# Engineering an antibody Fv against a Holliday junction resolvase

The target was a Holliday junction resolvase from the TACK group of archaea.

Target sequence: MGQTPYRRGRGREYYALRILRSEGWMCCRSAASHSPVDIFAGKDGEVLLVQVKGEKGRMGRGELQRFLSWVEAFNARGEIWYFTRKGVRRVDVGGSRRSEGRGDPREGSAVRF

Starting Fv, numbered sequentially along each chain (H: marks heavy, L: light, and target residues have no prefix): VH: EVQLQQSGPELVQPGASVKISCKTSGYDFEILYIHWVKQSHGKSLEWIGGIQVVRGKTSYKQSFKDKATLTVDKSSSTAYMELNSLTSEDSAVYYCATNRLPYWGQGTLVTVSA VL: DILLTQSPAILSVSPGERVSFSCRASQSIRSYLHWFQQRINGSPRLLIEYTTRSVSGIPSRFSGSGSGTDFTLTINSVESEDIADYYCQQDRYYPLTFGSGTKLEIK

Structure prediction before any mutation:
């Protein structure tokens, strides 16, 4: 059960979707060719953006900065999921933290696909 | 698994500065956000601030903006917090911790003696 | 700043009892509420994240519930090693804030 670490890329994304749905997220895969985001997820007004990596996948500095820019633009949580031989490791790299819920320029209803 | 190793205890005079280190291992340092937390004698936990390693972007609780300076050294996978102009009110245990605070360092006792 | 109010300050129970810790936020923090244990002379340890999500390596007797402003940590059957201080913490809004803690004592 717990060992699904070396699924091929598309399989990893589908496995991640199953996990997120079991956690109550409404989610889908990104189709955007220039997007650093693999999965968009929503739950109770929260947005979670996920990038999926294999065990040897590396987050280059530029790649990480682009991902974080999207996390900020969506006022979202950001996670990187590493599919390893031991299972899936979820690393939180950002969140929807705001000062008092006002004055955050990222807060809003604008969504791009 | 992330491990955070902090520098040892400090005994310092009022008005001095101290720089606490927090060396990380077990993760790619660049993906981390390092938080710093003060625990005063008598139990209270107070967030000081944090630093997003990849961008060097800092966030501070307003009361600590003039007290603490957060930096990182990517080559040694080490985060630092410098506390300046120390007073007896700064005597506490200081922790570093990651992201949503799942992994914490062992703490660094700072004692400011008259 | 978000105030987290923990009550009671001290819980005193017998081994095997079910115990609940209360944490209230001064405004909605959605599910951004996390629970920590701190044993004497130890660092805080994350028990539950995002209100209900289990943390690897934490005994299954620990569970969390709630949303918005009202949150509960529950130990289903208290064991002697659970003697510690328990804190709630929110990260919905800067600055991050902690509750004042509840001390668990075993009779």
């Amino acid at each position: 059960m717990g060992q699904t670490p070396y699924r091929r890329g598309r399989g990893r994304e589908y496995y991640a979707l199953r996990i997120l749905r079991s956690e109550g997220w409404m989610c889908c895969r990104s189709a955007a060719s220039h997007s650093p985001v693999d999965i968009f997820a929503g739950k109770d007004g929260e947005v979670l953006l996920v990038q999926v990596k294999g065990e040897k996948g590396r987050m280059g500095r530029g790649e990480l900065q682009r991902f974080l820019s999207w996390v900020e633009a969506f006022n979202a949580r950001g996670e990187i999921w590493y599919f390893t031989r031991k299972g899936v490791r979820r690393v939180d790299v950002g969140g929807s933290r705001r000062s008092e819920g006002r004055g955050d320029p990222r807060e809003g209803s604008a969504v791009r696909f | 698994e992330v491990q955070l190793q902090q520098s040892g205890p400090e005994l310092v005079q009022p008005g001095a500065s101290v720089k606490i280190s927090c060396k990380t291992s077990g993760y790619d340092f660049e993906i981390l956000y390092i938080h710093w937390v003060k625990q005063s004698h008598g139990k209270s936990l107070e967030w000081i601030g944090g630093i997003q390693v990849v961008r060097g972007k800092t966030s501070y609780k307003q009361s600590f903006k003039d007290k603490a300076t957060l930096t990182v050294d990517k080559s040694s996978s080490t985060a630092y917090m410098e506390l300046n102009s120390l007073t007896s009110e700064d005597s506490a245990v200081y922790y570093c911790a990651t992201n949503r605070l799942p992994y914490w360092g062992q703490g660094t006792l700072v004692t400011v003696s008259a | 700043d978000i105030l987290l109010t923990q009550s009671p300050a001290i819980l005193s129970v017998s081994p095997g009892e079910r115990v609940s810790f209360s944490c209230r936020a001064s405004q909605s923090i959605r599910s951004y509420l996390h629970w920590f244990q701190q044993r004497i002379n130890g660092s805080p340890r994350l028990l539950i994240e995002y209100t209900t999500r289990s943390v690897s390596g934490i005994p299954s007797r620990f569970s969390g519930s709630g949303s918005g402003t009202d949150f509960t940590l529950t130990i289903n059957s208290v064991e002697s090693e659970d003697i510690a201080d328990y804190y709630c913490q929110q990260d919905r809004y800067y600055p991050l804030t902690f509750g004042s803690g509840t001390k668990l004592e075993i009779k």

All structures and effects on binding were predicted by a computational model, and none was measured.

## CDR-H2 and the light-chain loops

The first mutant, H:R55K/L:Y94S, had weaker predicted binding than the starting Fv. H:K55 kept the salt bridge to target E72 but lost the arginine's packing against L68. L:Y94 had rested on R97 and formed a backbone hydrogen bond with R98, whereas serine only grazed S99. Either loss could have been responsible, and the starting Fv remained the working design.

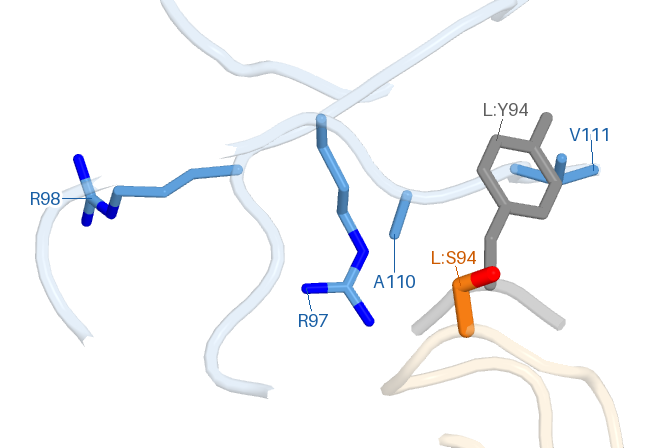
L:Y94S near R97 and R98, with the old side chain in gray, the new one in orange and target residues in blue. Each close-up shows one of several predicted models, with close polar atoms joined by dashes; the text counts only contacts that most of the models share.

With H:V54R/L:Y94Q, predicted affinity decreased sharply. The model could not place this mutant reliably, so its contacts were unknown. H:V54 had sat against R61, L64 and Q65, where a long, positive side chain might be crowded or repelled, but its effect could not be separated from that of L:Y94Q. Both mutations were discarded.

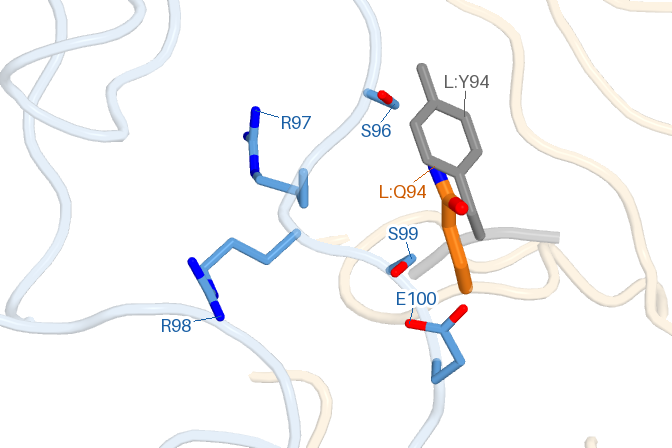
L:Y94Q beside the target segment from S96 to E100.

L:R30N left predicted affinity essentially unchanged. In CDR-L1, packing against E46 gave way to a hydrogen bond with it. L:R92 gained a salt bridge to E46, while L:Y50 lost its contacts with R77. The gains and losses apparently balanced, and the mutation was not kept.

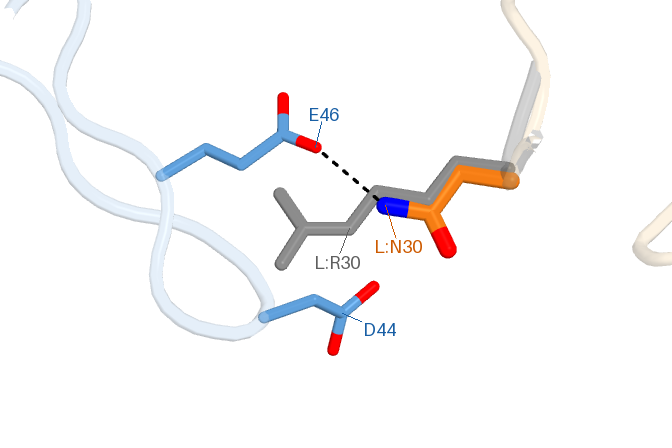
L:R30N near target D44 and E46, with the old binder superimposed on the new pose.

The CDR-L3 mutant L:Y93L/L:Y94N was neither favored nor disfavored by the calculation. The pose shifted, and the leucine lay against E100 and G101 in place of R98, while the asparagine only brushed R97 to S99. Tyrosine at L:94 was therefore replaceable, at least in this combination. The working design stayed the same.

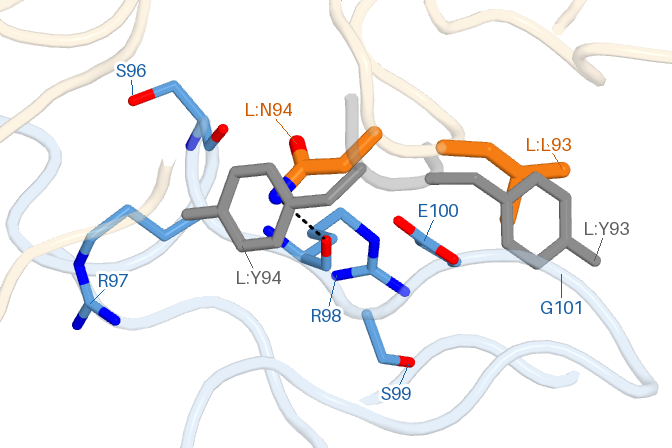
L:Y93L and L:Y94N along target residues S96 to G101.

L:Y32W increased predicted affinity. The CDR-L1 tyrosine had packed against E46 and R77, and tryptophan kept the R77 contact while hydrogen bonding to E46. An indole plausibly suited this site because it offers a broad face to an arginine and an NH donor to a carboxylate. Although the pose shifted and L:R53 lost its salt bridge to E23, this mutant became the working design.

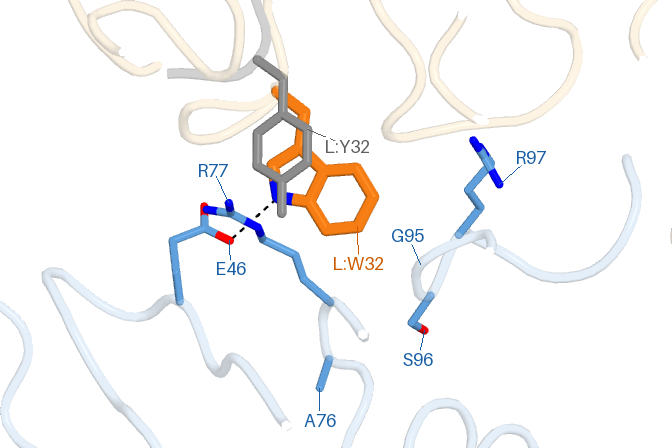
L:Y32W among target E46, A76, R77 and G95 to R97.

## CDR-H1, CDR-H2 and the target loop around S96

Adding H:D28Q/L:L96W made predicted binding stronger. In CDR-H1, aspartate had scarcely reached M59, but the longer glutamine lay against R58 and hydrogen bonded to the M59 backbone. In CDR-L3, a leucine that skimmed R97 became a tryptophan hydrogen bonded to S96. The Fv also shifted, bringing H:I31 onto M59 and the L:D91 backbone into a hydrogen bond with S96. Both mutations were carried forward, with their separate contributions unknown.

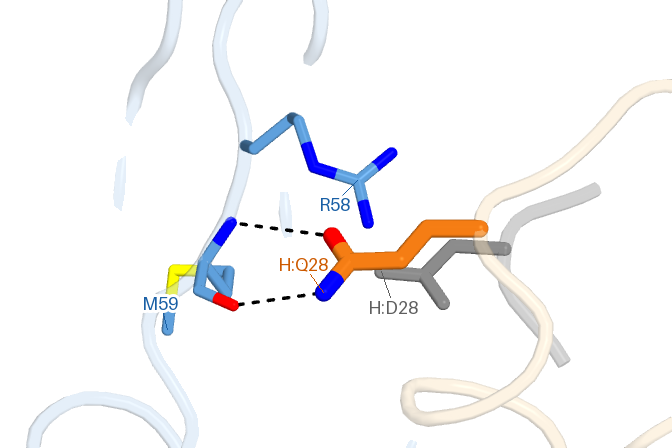
H:D28Q beside target R58 and M59.

H:Q28I was disfavored by the calculation. Isoleucine, whose side chain cannot hydrogen bond, lost the contacts with R58 and M59 and made only glancing ones with G57 and Y82. Contacts around E46 also rearranged. This single mutation suggested that the glutamine's reach and amide group mattered, and H:Q28 was retained.

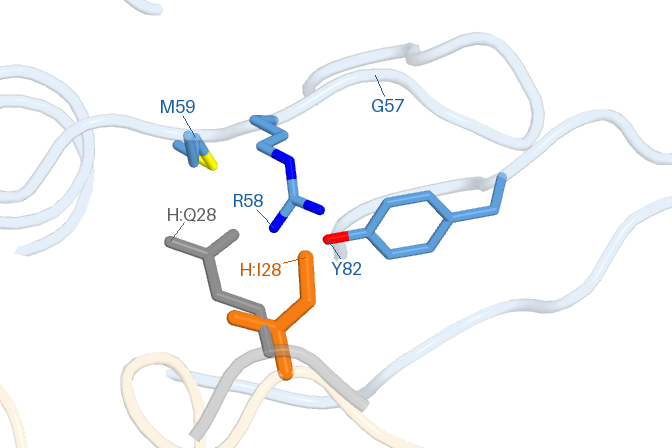
H:Q28I with target G57, R58, M59 and Y82.

The H:K57R mutant was expected to bind about as well as the working design. The CDR-H2 lysine had no persistent target contact, while arginine formed a salt bridge to E72. An exposed ion pair may barely repay the cost of displacing water, which could explain the lack of benefit. The lysine stayed.

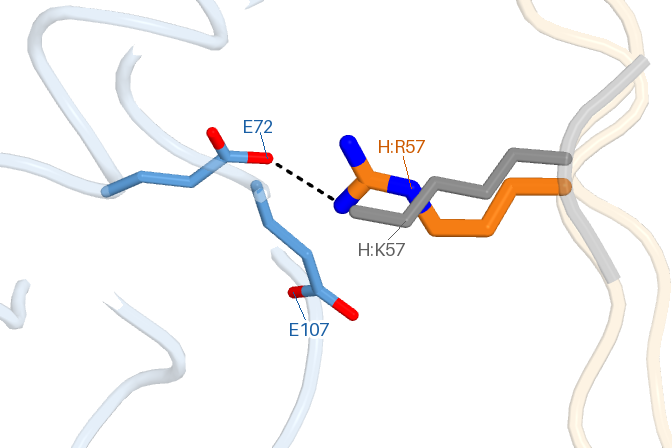
H:K57R with target E72 and E107.

## The light-chain loops and the base of CDR-H3

Predicted affinity decreased with L:R53G/L:Y94R. In CDR-L2, glycine gave up the salt bridge to E79, though it also removed a positive charge near R77 and R90. At L:94, packing moved from S96 to R98 and the backbone hydrogen bond from R97 to S99. In the shifted pose, L:W96 no longer bonded to S96. Neither mutation could be blamed alone, and neither was kept.

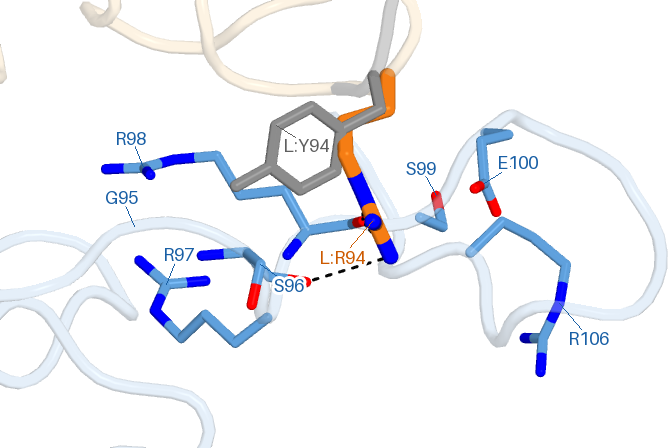
L:Y94R along target residues G95 to E100.

L:Y93E made little difference to predicted binding. Tyrosine had lain against R97, R98 and S99. Glutamate lost the R98 contact but added a salt bridge to R97, apparently an even trade on this basic loop. The working design kept its tyrosine.

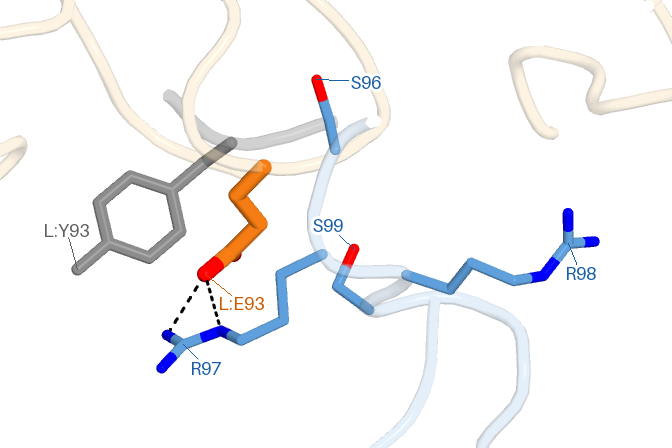
L:Y93E beside target S96, R97, R98 and S99.

L:W32D/L:R92N was expected to be a weaker binder. Aspartate gained a salt bridge to R97, but it lost the indole's packing and hydrogen bond and put a negative charge near E46. Asparagine at L:92 bonded to R98, giving up the arginine's salt bridge to E46 and backbone bond to R97. The pair probably made the Fv a poorer match for E46, and it was dropped.

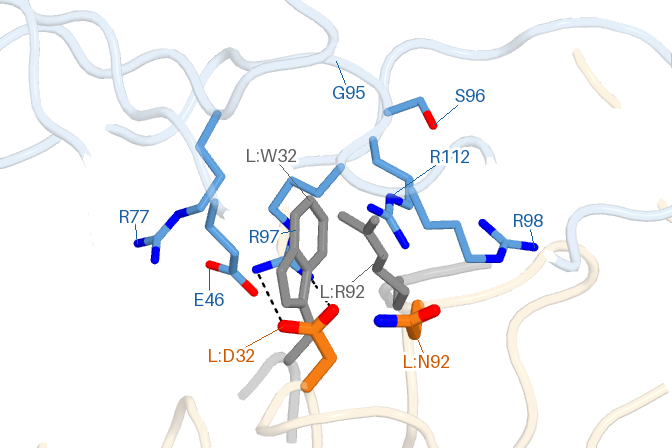
L:W32D and L:R92N near target E46, R77, R97 and R98.

The calculation favored H:P102D/L:D91S. Direct contacts did not explain why, since neither residue at H:102 in CDR-H3 steadily touched the target, and L:S91 made the same backbone hydrogen bond to S96 as the aspartate had. The effect may have been indirect: H:I31 gained packing against V91, and L:S31 formed hydrogen bonds with E46 as L:R30 lost its salt bridge there. Both mutations entered the working design.

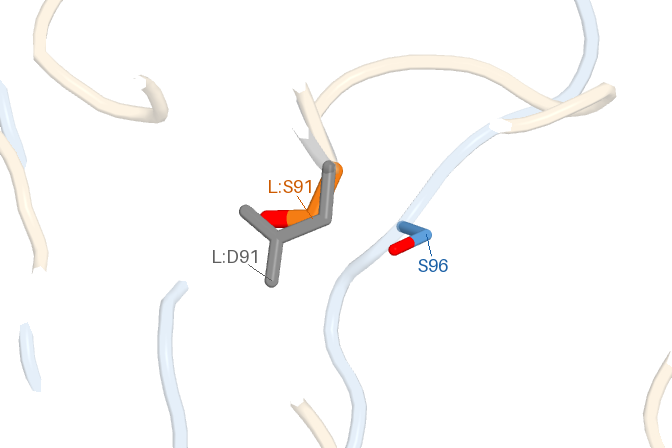
L:D91S next to target S96.

For H:E30D/L:R30S, predicted affinity stayed about level. Both acidic residues at H:30 made only marginal contact near L64. Serine at L:30 exchanged packing against E46 for a hydrogen bond, as asparagine had earlier, while neighboring contacts with E46, N75 and A76 were lost. The pair was not adopted.

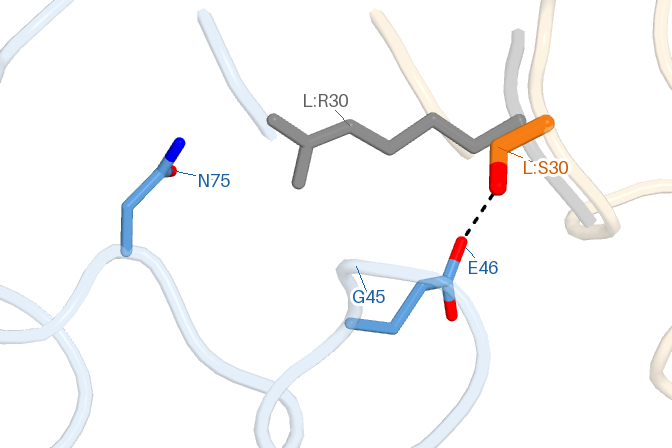
L:R30S with target G45, E46 and N75.

## CDR-L2 and the target strand from R89 to D92

H:Y33L/L:R53K weakened predicted binding. The CDR-H1 tyrosine had covered V93 and G94, whereas leucine reached only V93. Lysine preserved the charge at L:53 but paired with E23 in place of E79 and no longer packed against R90. The pose shifted, and L:Y50 lost its packing against D92. Either mutation might have been the cause, and both were rejected.

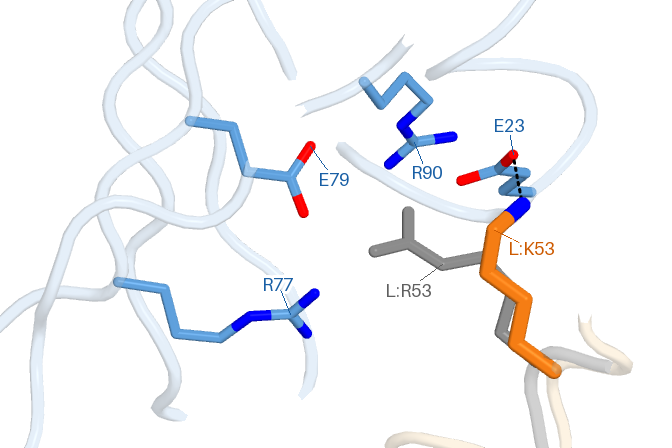
L:R53K among target E23, R77, E79 and R90.

With H:R100G/L:R53V, predicted affinity decreased. Glycine in CDR-H3 removed most of the contact with D92, and valine at L:53 made no lasting contact where arginine had engaged E79 and R90. The Fv moved, and L:R92 lost its hydrogen bonds to N75 and R97. Both sites may need a long side chain, although the pair could not establish this for either one. The working design was unchanged.

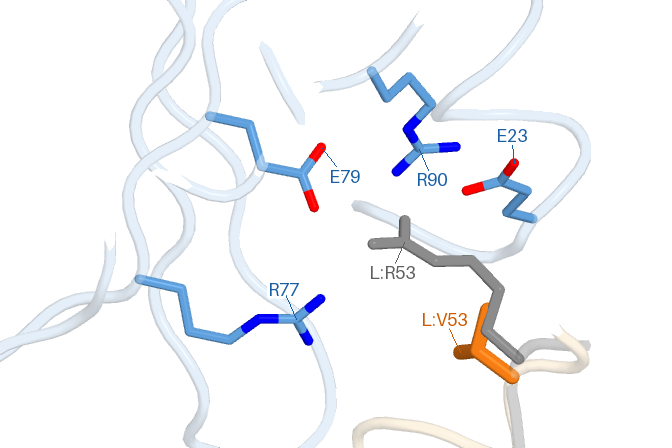
L:R53V among target E23, R77, E79 and R90.

## The interface as a whole

The best design carried H:D28Q/H:P102D/L:Y32W/L:D91S/L:L96W. Its predicted binding was far stronger than that of the starting Fv, and its interface was modelled with confidence.

Final sequence: VH: EVQLQQSGPELVQPGASVKISCKTSGYQFEILYIHWVKQSHGKSLEWIGGIQVVRGKTSYKQSFKDKATLTVDKSSSTAYMELNSLTSEDSAVYYCATNRLDYWGQGTLVTVSA VL: DILLTQSPAILSVSPGERVSFSCRASQSIRSWLHWFQQRINGSPRLLIEYTTRSVSGIPSRFSGSGSGTDFTLTINSVESEDIADYYCQQSRYYPWTFGSGTKLEIK

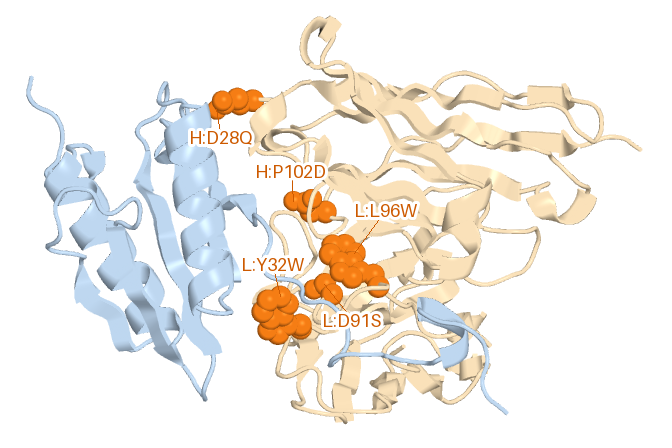
The final complex, with the target in pale blue, the Fv in pale orange and side chains that differ from the start as orange spheres.

The predictions favored side chains that combined packing with a hydrogen bond. The clearest cases, each supported by a single mutation, were tryptophan at L:32, between E46 and R77, and glutamine at H:28, against R58 and the M59 backbone. L:W96 met S96 in the same way, but like L:S91 and H:D102, it was favored only as part of a pair.

Around these positions, the modelled interface used aromatic or aliphatic residues at H:27, H:31 and H:33 to cover the surface around M59, V91 and V93. H:V54 and H:R55 lay against the helix from L64 to E72, CDR-H3 met D92, and CDR-L3 paired with the backbone of R97 and S99. Arginine seemed preferable at L:53, because every replacement lost the E79 salt bridge and was disfavored, though always alongside a second mutation. L:30 tolerated small polar residues, and L:93 accepted leucine or glutamate.

The predictions argued against isoleucine at H:28 and, less certainly, against an acid at L:32, a large cation at H:54, and shorter side chains at H:33, H:55 or H:100. Although the target surface is rich in charge, a new salt bridge from H:57 or L:93 was not enough to increase predicted affinity.